Mutations in a minibinder against a bacterial mRNA-degrading endonuclease

The starting design was an 82-residue helical minibinder that lay across strands and loops of its target, a bacterial mRNA-degrading endonuclease. All structures and binding outcomes here were computed, and none was measured.

Target sequence: MVNKNNSKATAKTKKYIPEKGDFIWVEFNPTKGHEQSGYRPAIVITPYENNSVTGLAVVCPITSKVKKYIFEVAFNSTEISGAILVDQLRSIDIKNRKIKFIEKASNKTIADTVGKALALIGS

Starting design: MDENVEKLVRLYRSGKIDFMAFIFWLRDILSEKKSIEEKQRILQELVERGLITEKQARLILRFSESGEDDKAFEAQLEELNQ

Helix 2 sat at the centre, with binder Trp25 resting against target Trp25, Pro41, Ile62, Thr63 and Ser64, and the backbone of binder Asp28 and Ile29 hydrogen-bonding to target Ser64. Binder Leu11, Ile17 and Ala21 gathered around target Trp25. From helix 1, binder Lys7 hydrogen-bonded to target Asn76, Ser77 and Ser81, while in helix 5 binder Asp70 formed a salt bridge with target Arg40.

Each variant was made from the best design so far, called the parent. Residues belong to the binder unless marked as the target's.

1. I23G+E32G+Q40K left the binder's predicted hold on the target tighter than the parent's. Glu32 in helix 2 had rested against target Lys65, which glycine only grazed, and positions 23 and 40 had no lasting contact. Elsewhere, Asp28 gained a salt bridge to target Arg40, and Phe24 met target Tyr39 as Asp18 left it. Helix 2 may have settled more favourably, though no single mutation could be credited. All three were carried forward.

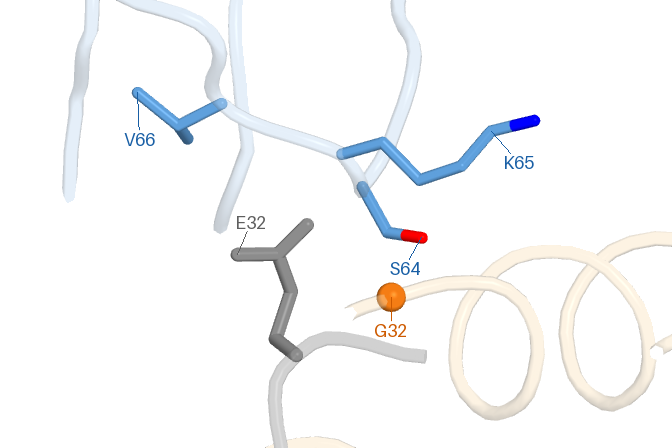
E32G is shown with the old side chain in gray, the new residue in orange and target Ser64, Lys65 and Val66 in blue. The close-ups each come from a single predicted structure, whose polar contacts are dashed; the description keeps to bonds found in a majority of the models.

2. The modelled outcome of L11M+M20Q+I29T was a greatly destabilized complex. Met11 kept leucine's contact with target Glu79 and added target Trp25, and Thr29 kept the backbone bond to target Ser64. Gln20, however, lost methionine's packing against target Tyr39, as did Phe24 and Glu74. Uncovering that aromatic ring was a plausible cost, and the parent was retained.

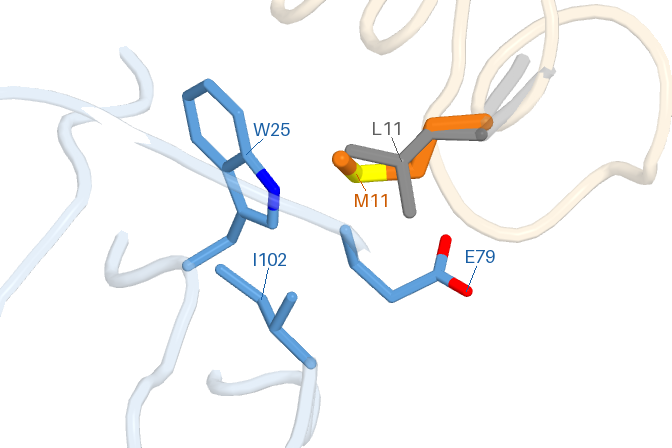
L11M is shown beside target Trp25, Glu79 and Ile102.

3. For A21P, the computed consequence was that binding held about level. Proline kept alanine's contact with target Trp25 and also reached target Tyr39, while Asp18 gained a salt bridge to target Lys100. The added contacts brought no clear benefit, and alanine stayed.

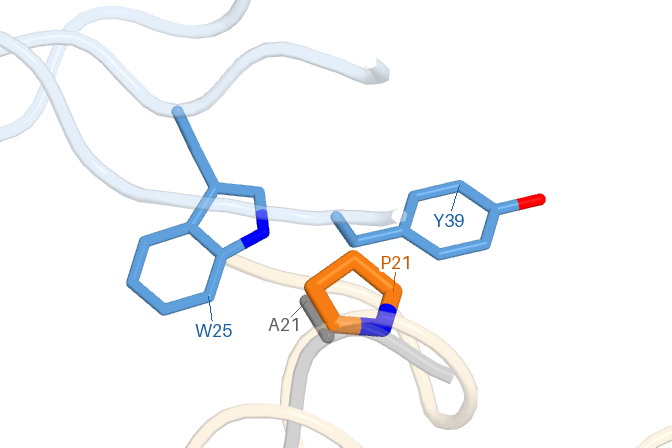
A21P is shown with target Trp25 and Tyr39.

4. For the L11F+G15P+A21L+D70N variant, binding was expected to be far weaker than the parent's. Leu11 had lain against target Glu79, Gly15 near target Lys100 and Ala21 against target Trp25, while Asp70 had bonded to target Ser37 and Arg40. The variant could not be placed reliably and was dropped. Crowding and the lost charge were both possible causes.

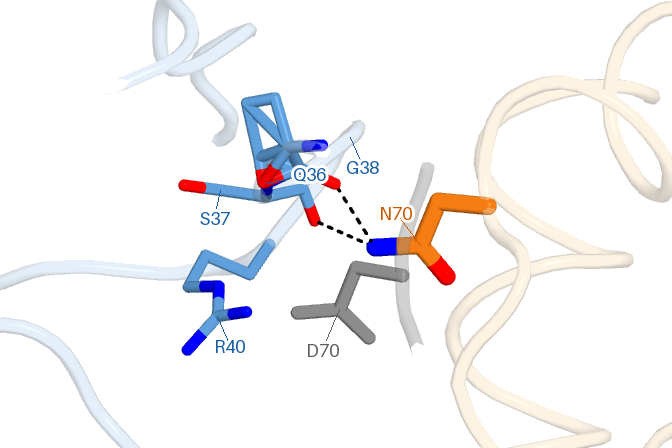
D70N is shown with target Gln36, Ser37, Gly38 and Arg40.

5. By the model's reckoning, L11I+R27F+D28W+G32E was a much weaker binder than the parent. Asp28 had paired with target Arg40 and hydrogen-bonded to target Thr63 and Ser64, a role poorly suited to bulky, uncharged tryptophan. Removing the positive Arg27 from beside target Arg40 evidently did not rescue the combination. No dependable pose emerged to show new contacts, and nothing was kept.

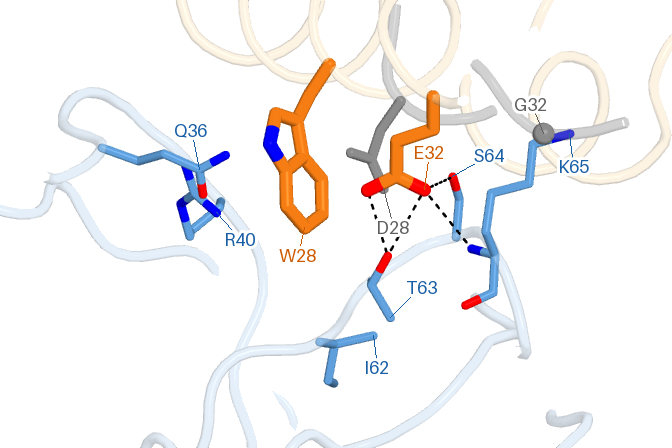
D28W+G32E is shown with target Arg40, Thr63, Ser64 and Lys65.

6. Judged against the parent, the N81S variant's predicted hold on the target was firmer. Neither asparagine nor serine at this site in helix 5 made steady contact, but Ser31 in helix 2 gained a hydrogen bond to target Lys65. The effect was presumably indirect, by a route the contacts did not reveal. N81S was carried forward.

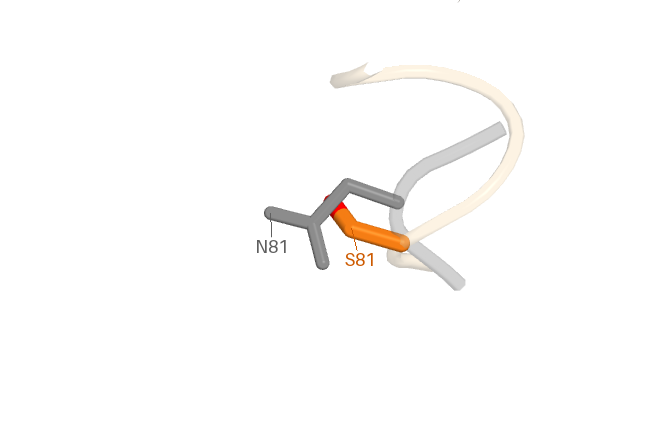
N81S is shown with no target residue close enough to draw.

7. K34E+I36V+K71E left the modelled hold about as it was. Positions 34 and 36 stayed off the interface, and Glu71 just brushed target Pro30 where lysine had made no steady contact. Asp18 gained a salt bridge to target Lys98 without evident benefit. The parent was unchanged.

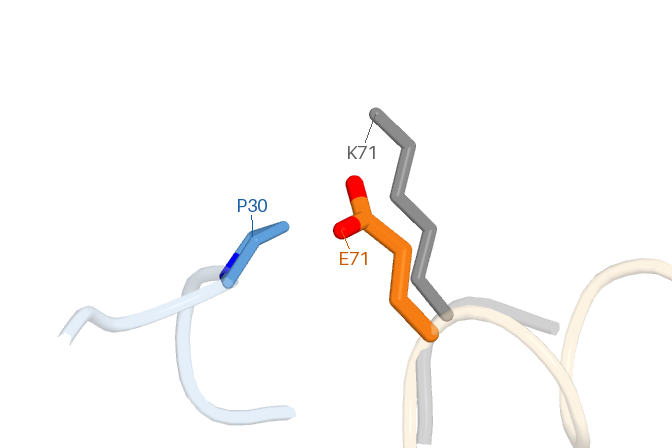
K71E is shown near target Pro30.

8. The computed outcome of E3G+F24E+G32N was a strongly destabilized complex. Phe24 had covered target Gly38 and Tyr39, whereas glutamate formed a salt bridge with target Arg40. Gly3 lost a faint contact with target Asn76, and Asn32 bonded to the backbone of target Ser64. Meanwhile Asp28 lost hydrogen bonds to that serine and Met20 left target Tyr39. The new polar contacts apparently could not repay these losses, and the variant was discarded.

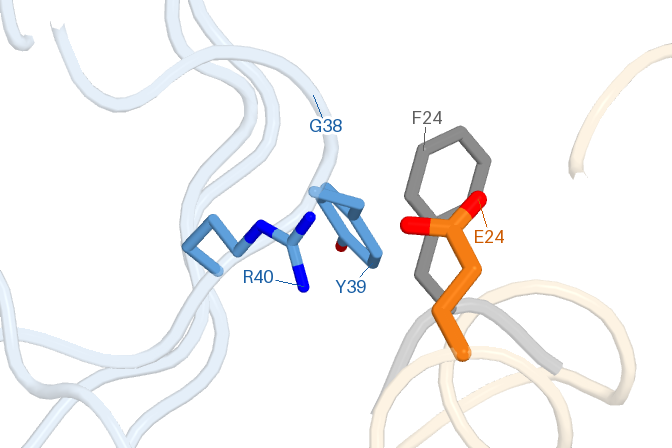
F24E is shown with target Gly38, Tyr39 and Arg40.

9. With I17M+M20F+D70H+E74Y, predicted binding worsened sharply. Ile17 had touched target Trp25, Met20 and Glu74 had lain against target Tyr39, and Asp70 had paired with target Arg40. The new rings may have crowded this patch, and histidine lacked the charge to pair with arginine, but there was no trustworthy pose to check. The parent stood.

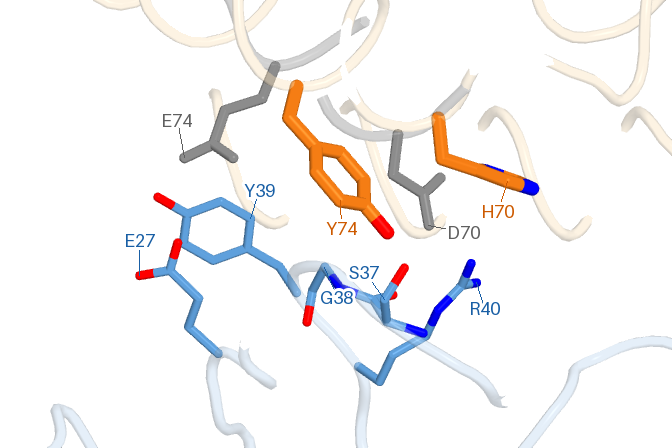
D70H+E74Y is laid onto the parent's pose, with target Glu27, Ser37, Tyr39 and Arg40.

10. For L11F+K16L+A21V, the expectation was far weaker binding than the parent's. Lys16 had formed a salt bridge with target Glu79 and a hydrogen bond to the backbone of target Ile102, neither possible for a leucine side chain. Positions 11 and 21 also grew, beside target Glu79 and Trp25 respectively. As in variant 4, which enlarged both too, placement was uncertain and the mutations were dropped.

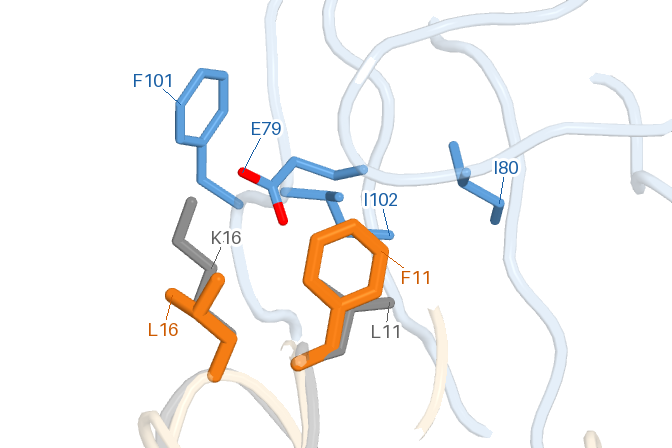
L11F+K16L is laid onto the parent's pose, with target Glu79, Ile80, Phe101 and Ile102.

11. As the model reckoned it, I36V was about as good a binder as the parent. Shortening this helix 3 side chain left it out of contact with the target, as before. The salt bridge from Asp18 to target Lys98 reappeared, again without clear gain, and the parent was retained.

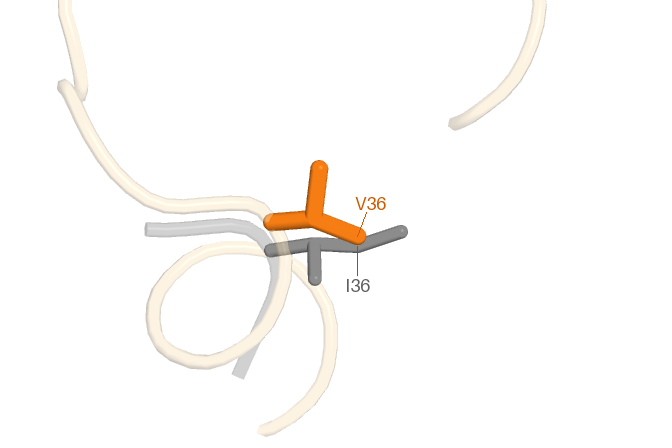
I36V is shown with no target residue near enough to draw.

12. Compared with the parent's, the predicted hold of N4M+I29T+S31V+D70N was much looser. Met4 gained packing against target Ser64 and Ser81, and Thr29 added a hydrogen bond to target Ser64 while Asp28 lost bonds to it. Val31 touched target Lys65 without serine's hydrogen bond, neutral Asn70 gave up the salt bridge to target Arg40, and Lys16 lost its pairing with target Glu79. Nonpolar contact seemed a poor substitute for these polar links. None of the mutations was kept.

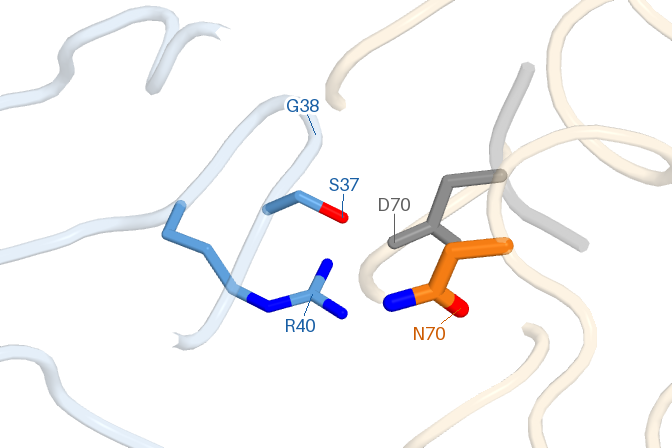
D70N is shown with target Ser37, Gly38 and Arg40.

13. W25Y+D28Y+D70Y left the computed hold far looser than the parent's. Binder Trp25 had spread over the patch around target Trp25, Pro41, Ile62 and Ile80, which a smaller ring would probably cover less well. Asp28 and Asp70 had paired with target Lys65 and Arg40, and tyrosine removed both charges. The variant had no reliable pose and was set aside, with these effects unseparated.

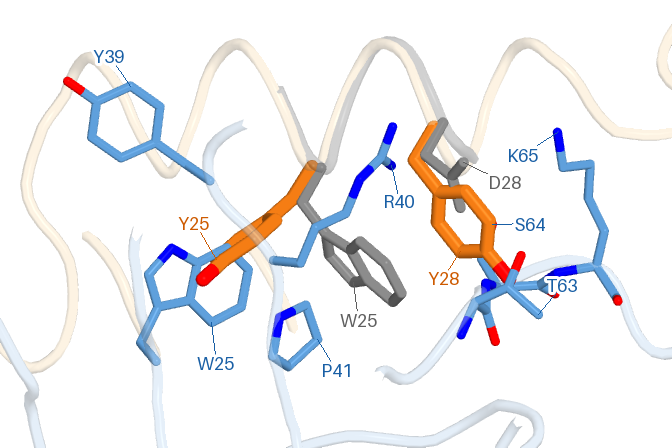
W25Y+D28Y is laid onto the parent's pose, with target Trp25, Pro41, Thr63, Ser64 and Lys65.

14. The predicted outcome of I17E+W25I+D28S was a severely destabilized complex. Glutamate put a charge where Ile17 had met target Trp25, isoleucine replaced the broad central ring, and serine could not reproduce the salt bridge from Asp28 to target Lys65. Any of these might have mattered, since the variant found no convincing placement. The parent remained.

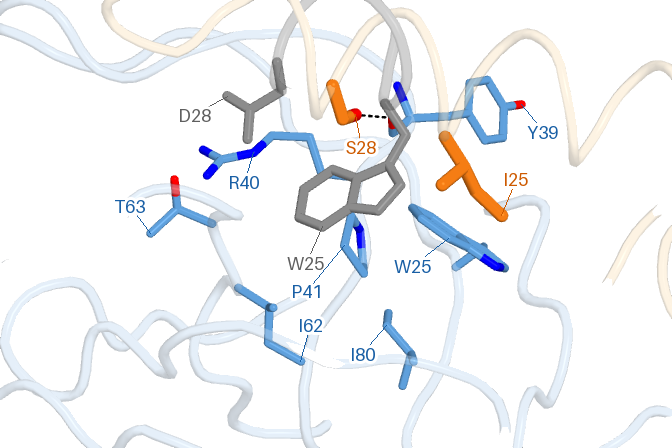
W25I+D28S is shown with target Trp25, Pro41, Ile62, Thr63 and Ile80.

15. For K7R+D28E+G32E+L77I, the consequence was much worse modelled binding. Arg7 still bonded to target Asn76 and Ser81 but lost lysine's bond to the backbone of target Ser77. The longer Glu28 turned from target Ser64 and Lys65 to target Arg40 and Thr63, and Glu32 took up the vacated partners. Ile77 stayed out of contact. Both Asp70 and Lys16 lost their salt bridges, suggesting that side-chain reach mattered as well as charge. The variant was dropped.

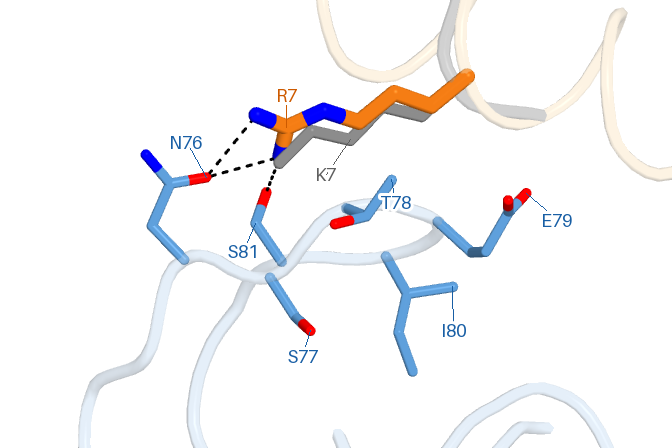
K7R is shown with target Asn76, Ser77, Glu79 and Ser81.

16. For the L11I variant, binding was expected to be weaker than the parent's. Isoleucine lay against target Glu79 just as leucine had, while Arg10 gained a bond to the backbone of target Thr78 and Asp18 paired with target Lys98. These contacts did not explain the decline. Leucine's particular shape may have fitted this helical site better, and it was retained.

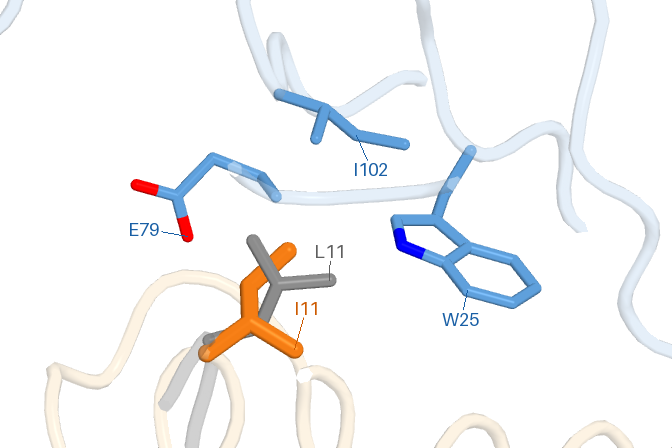
L11I is shown with target Trp25, Glu79 and Ile102.

17. The model rated L8S+I36V+K71E a stronger binder than the parent. Glu71 now rested against target Pro30, a contact lysine had not made, while positions 8 and 36 stayed off the interface. I36V had made little difference alone, as had the combination containing K71E in variant 7. An indirect contribution from L8S was therefore possible, but it was never tested singly. All three were carried forward.

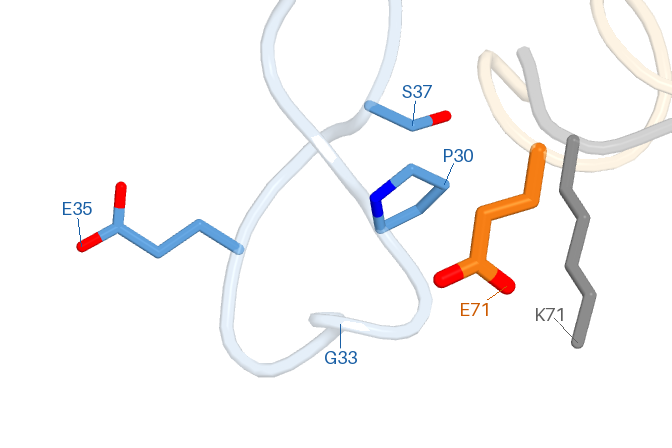
K71E is shown with target Pro30, Gly33, Glu35 and Ser37.

18. Judged against the parent, I17V+D70N+E74L had a far looser computed hold. Val17 still touched target Trp25, and Leu74 still touched target Tyr39 while removing a negative charge near target Glu27. Asn70, however, lost the salt bridge to target Arg40, and Leu11 and binder Trp25 slipped off target Ile102 and Ile80, respectively. The missing charge at position 70 was again a likely contributor. The parent was kept.

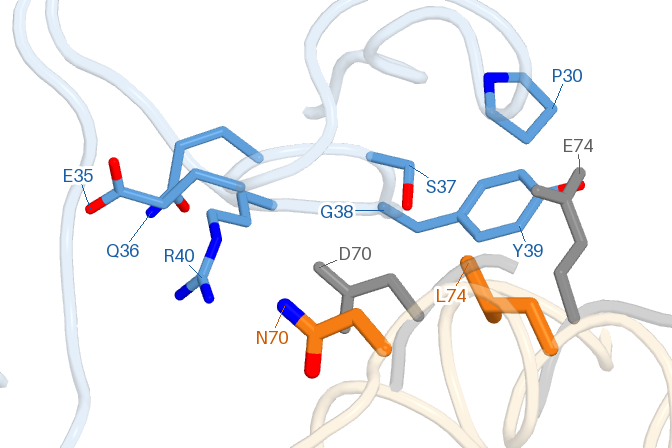
D70N+E74L is shown with target Glu35, Ser37, Tyr39 and Arg40.

19. V9I+E48R+Q76E+E78K left the predicted hold tighter than the parent's. None of these positions had made steady contact before, and afterwards only Lys78 came within grazing distance of target Tyr39. The contacts did not account for the gain, which may have come from the binder's own packing or charge distribution. All four were carried forward.

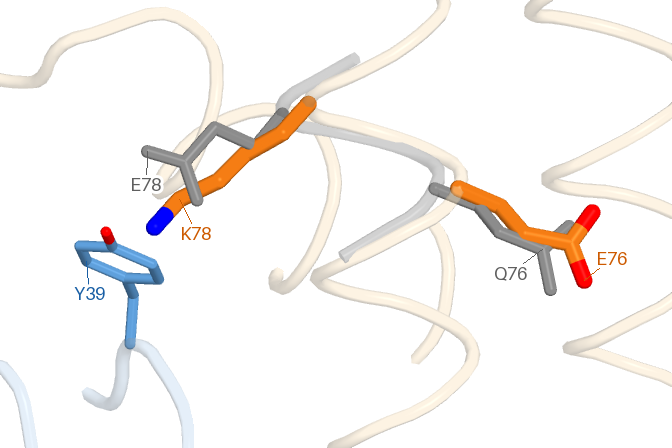
Q76E+E78K is shown with target Tyr39.

Variant 19 was the best design overall, with a confidently modelled interface and far better predicted binding than the start. It carried L8S+V9I+I23G+E32G+I36V+Q40K+E48R+K71E+Q76E+E78K+N81S.

Final design: MDENVEKSIRLYRSGKIDFMAFGFWLRDILSGKKSVEEKKRILQELVRRGLITEKQARLILRFSESGEDDEAFEAELKELSQ

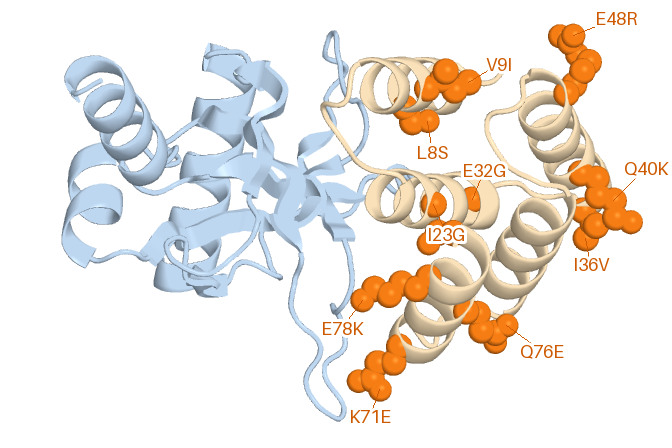
The whole final complex is shown with the target in pale blue, the binder in pale orange and the side chains that differ from the start as orange spheres.

The predictions favoured a nonpolar centre on the binder: a broad tryptophan at 25 over target Trp25, Pro41, Ile62 and Ile80, with isoleucine at 17 and a compact residue at 21 against target Trp25. Methionine at 20 and phenylalanine at 24 covered target Tyr39. At 11, beside target Glu79 and Ile102, leucine was preferred even to isoleucine.

Around that centre they favoured polar groups of matching charge and reach. These were aspartate at 28 for target Thr63, Ser64 and Lys65, aspartate at 70 for target Arg40, serine at 31 for target Lys65, lysine at 7 for the target's Asn76 to Ser81 loop, and lysine at 16 for the backbone of target Ile102. Most of these preferences were inferred from combined mutations.

The predictions disfavoured combinations that replaced either aspartate, shrank binder Trp25, made the nonpolar contacts polar, enlarged positions 11 and 21 together, or restored a side chain at Gly32. The variants they favoured left the central side chains intact and changed positions at the edge of the interface or away from it.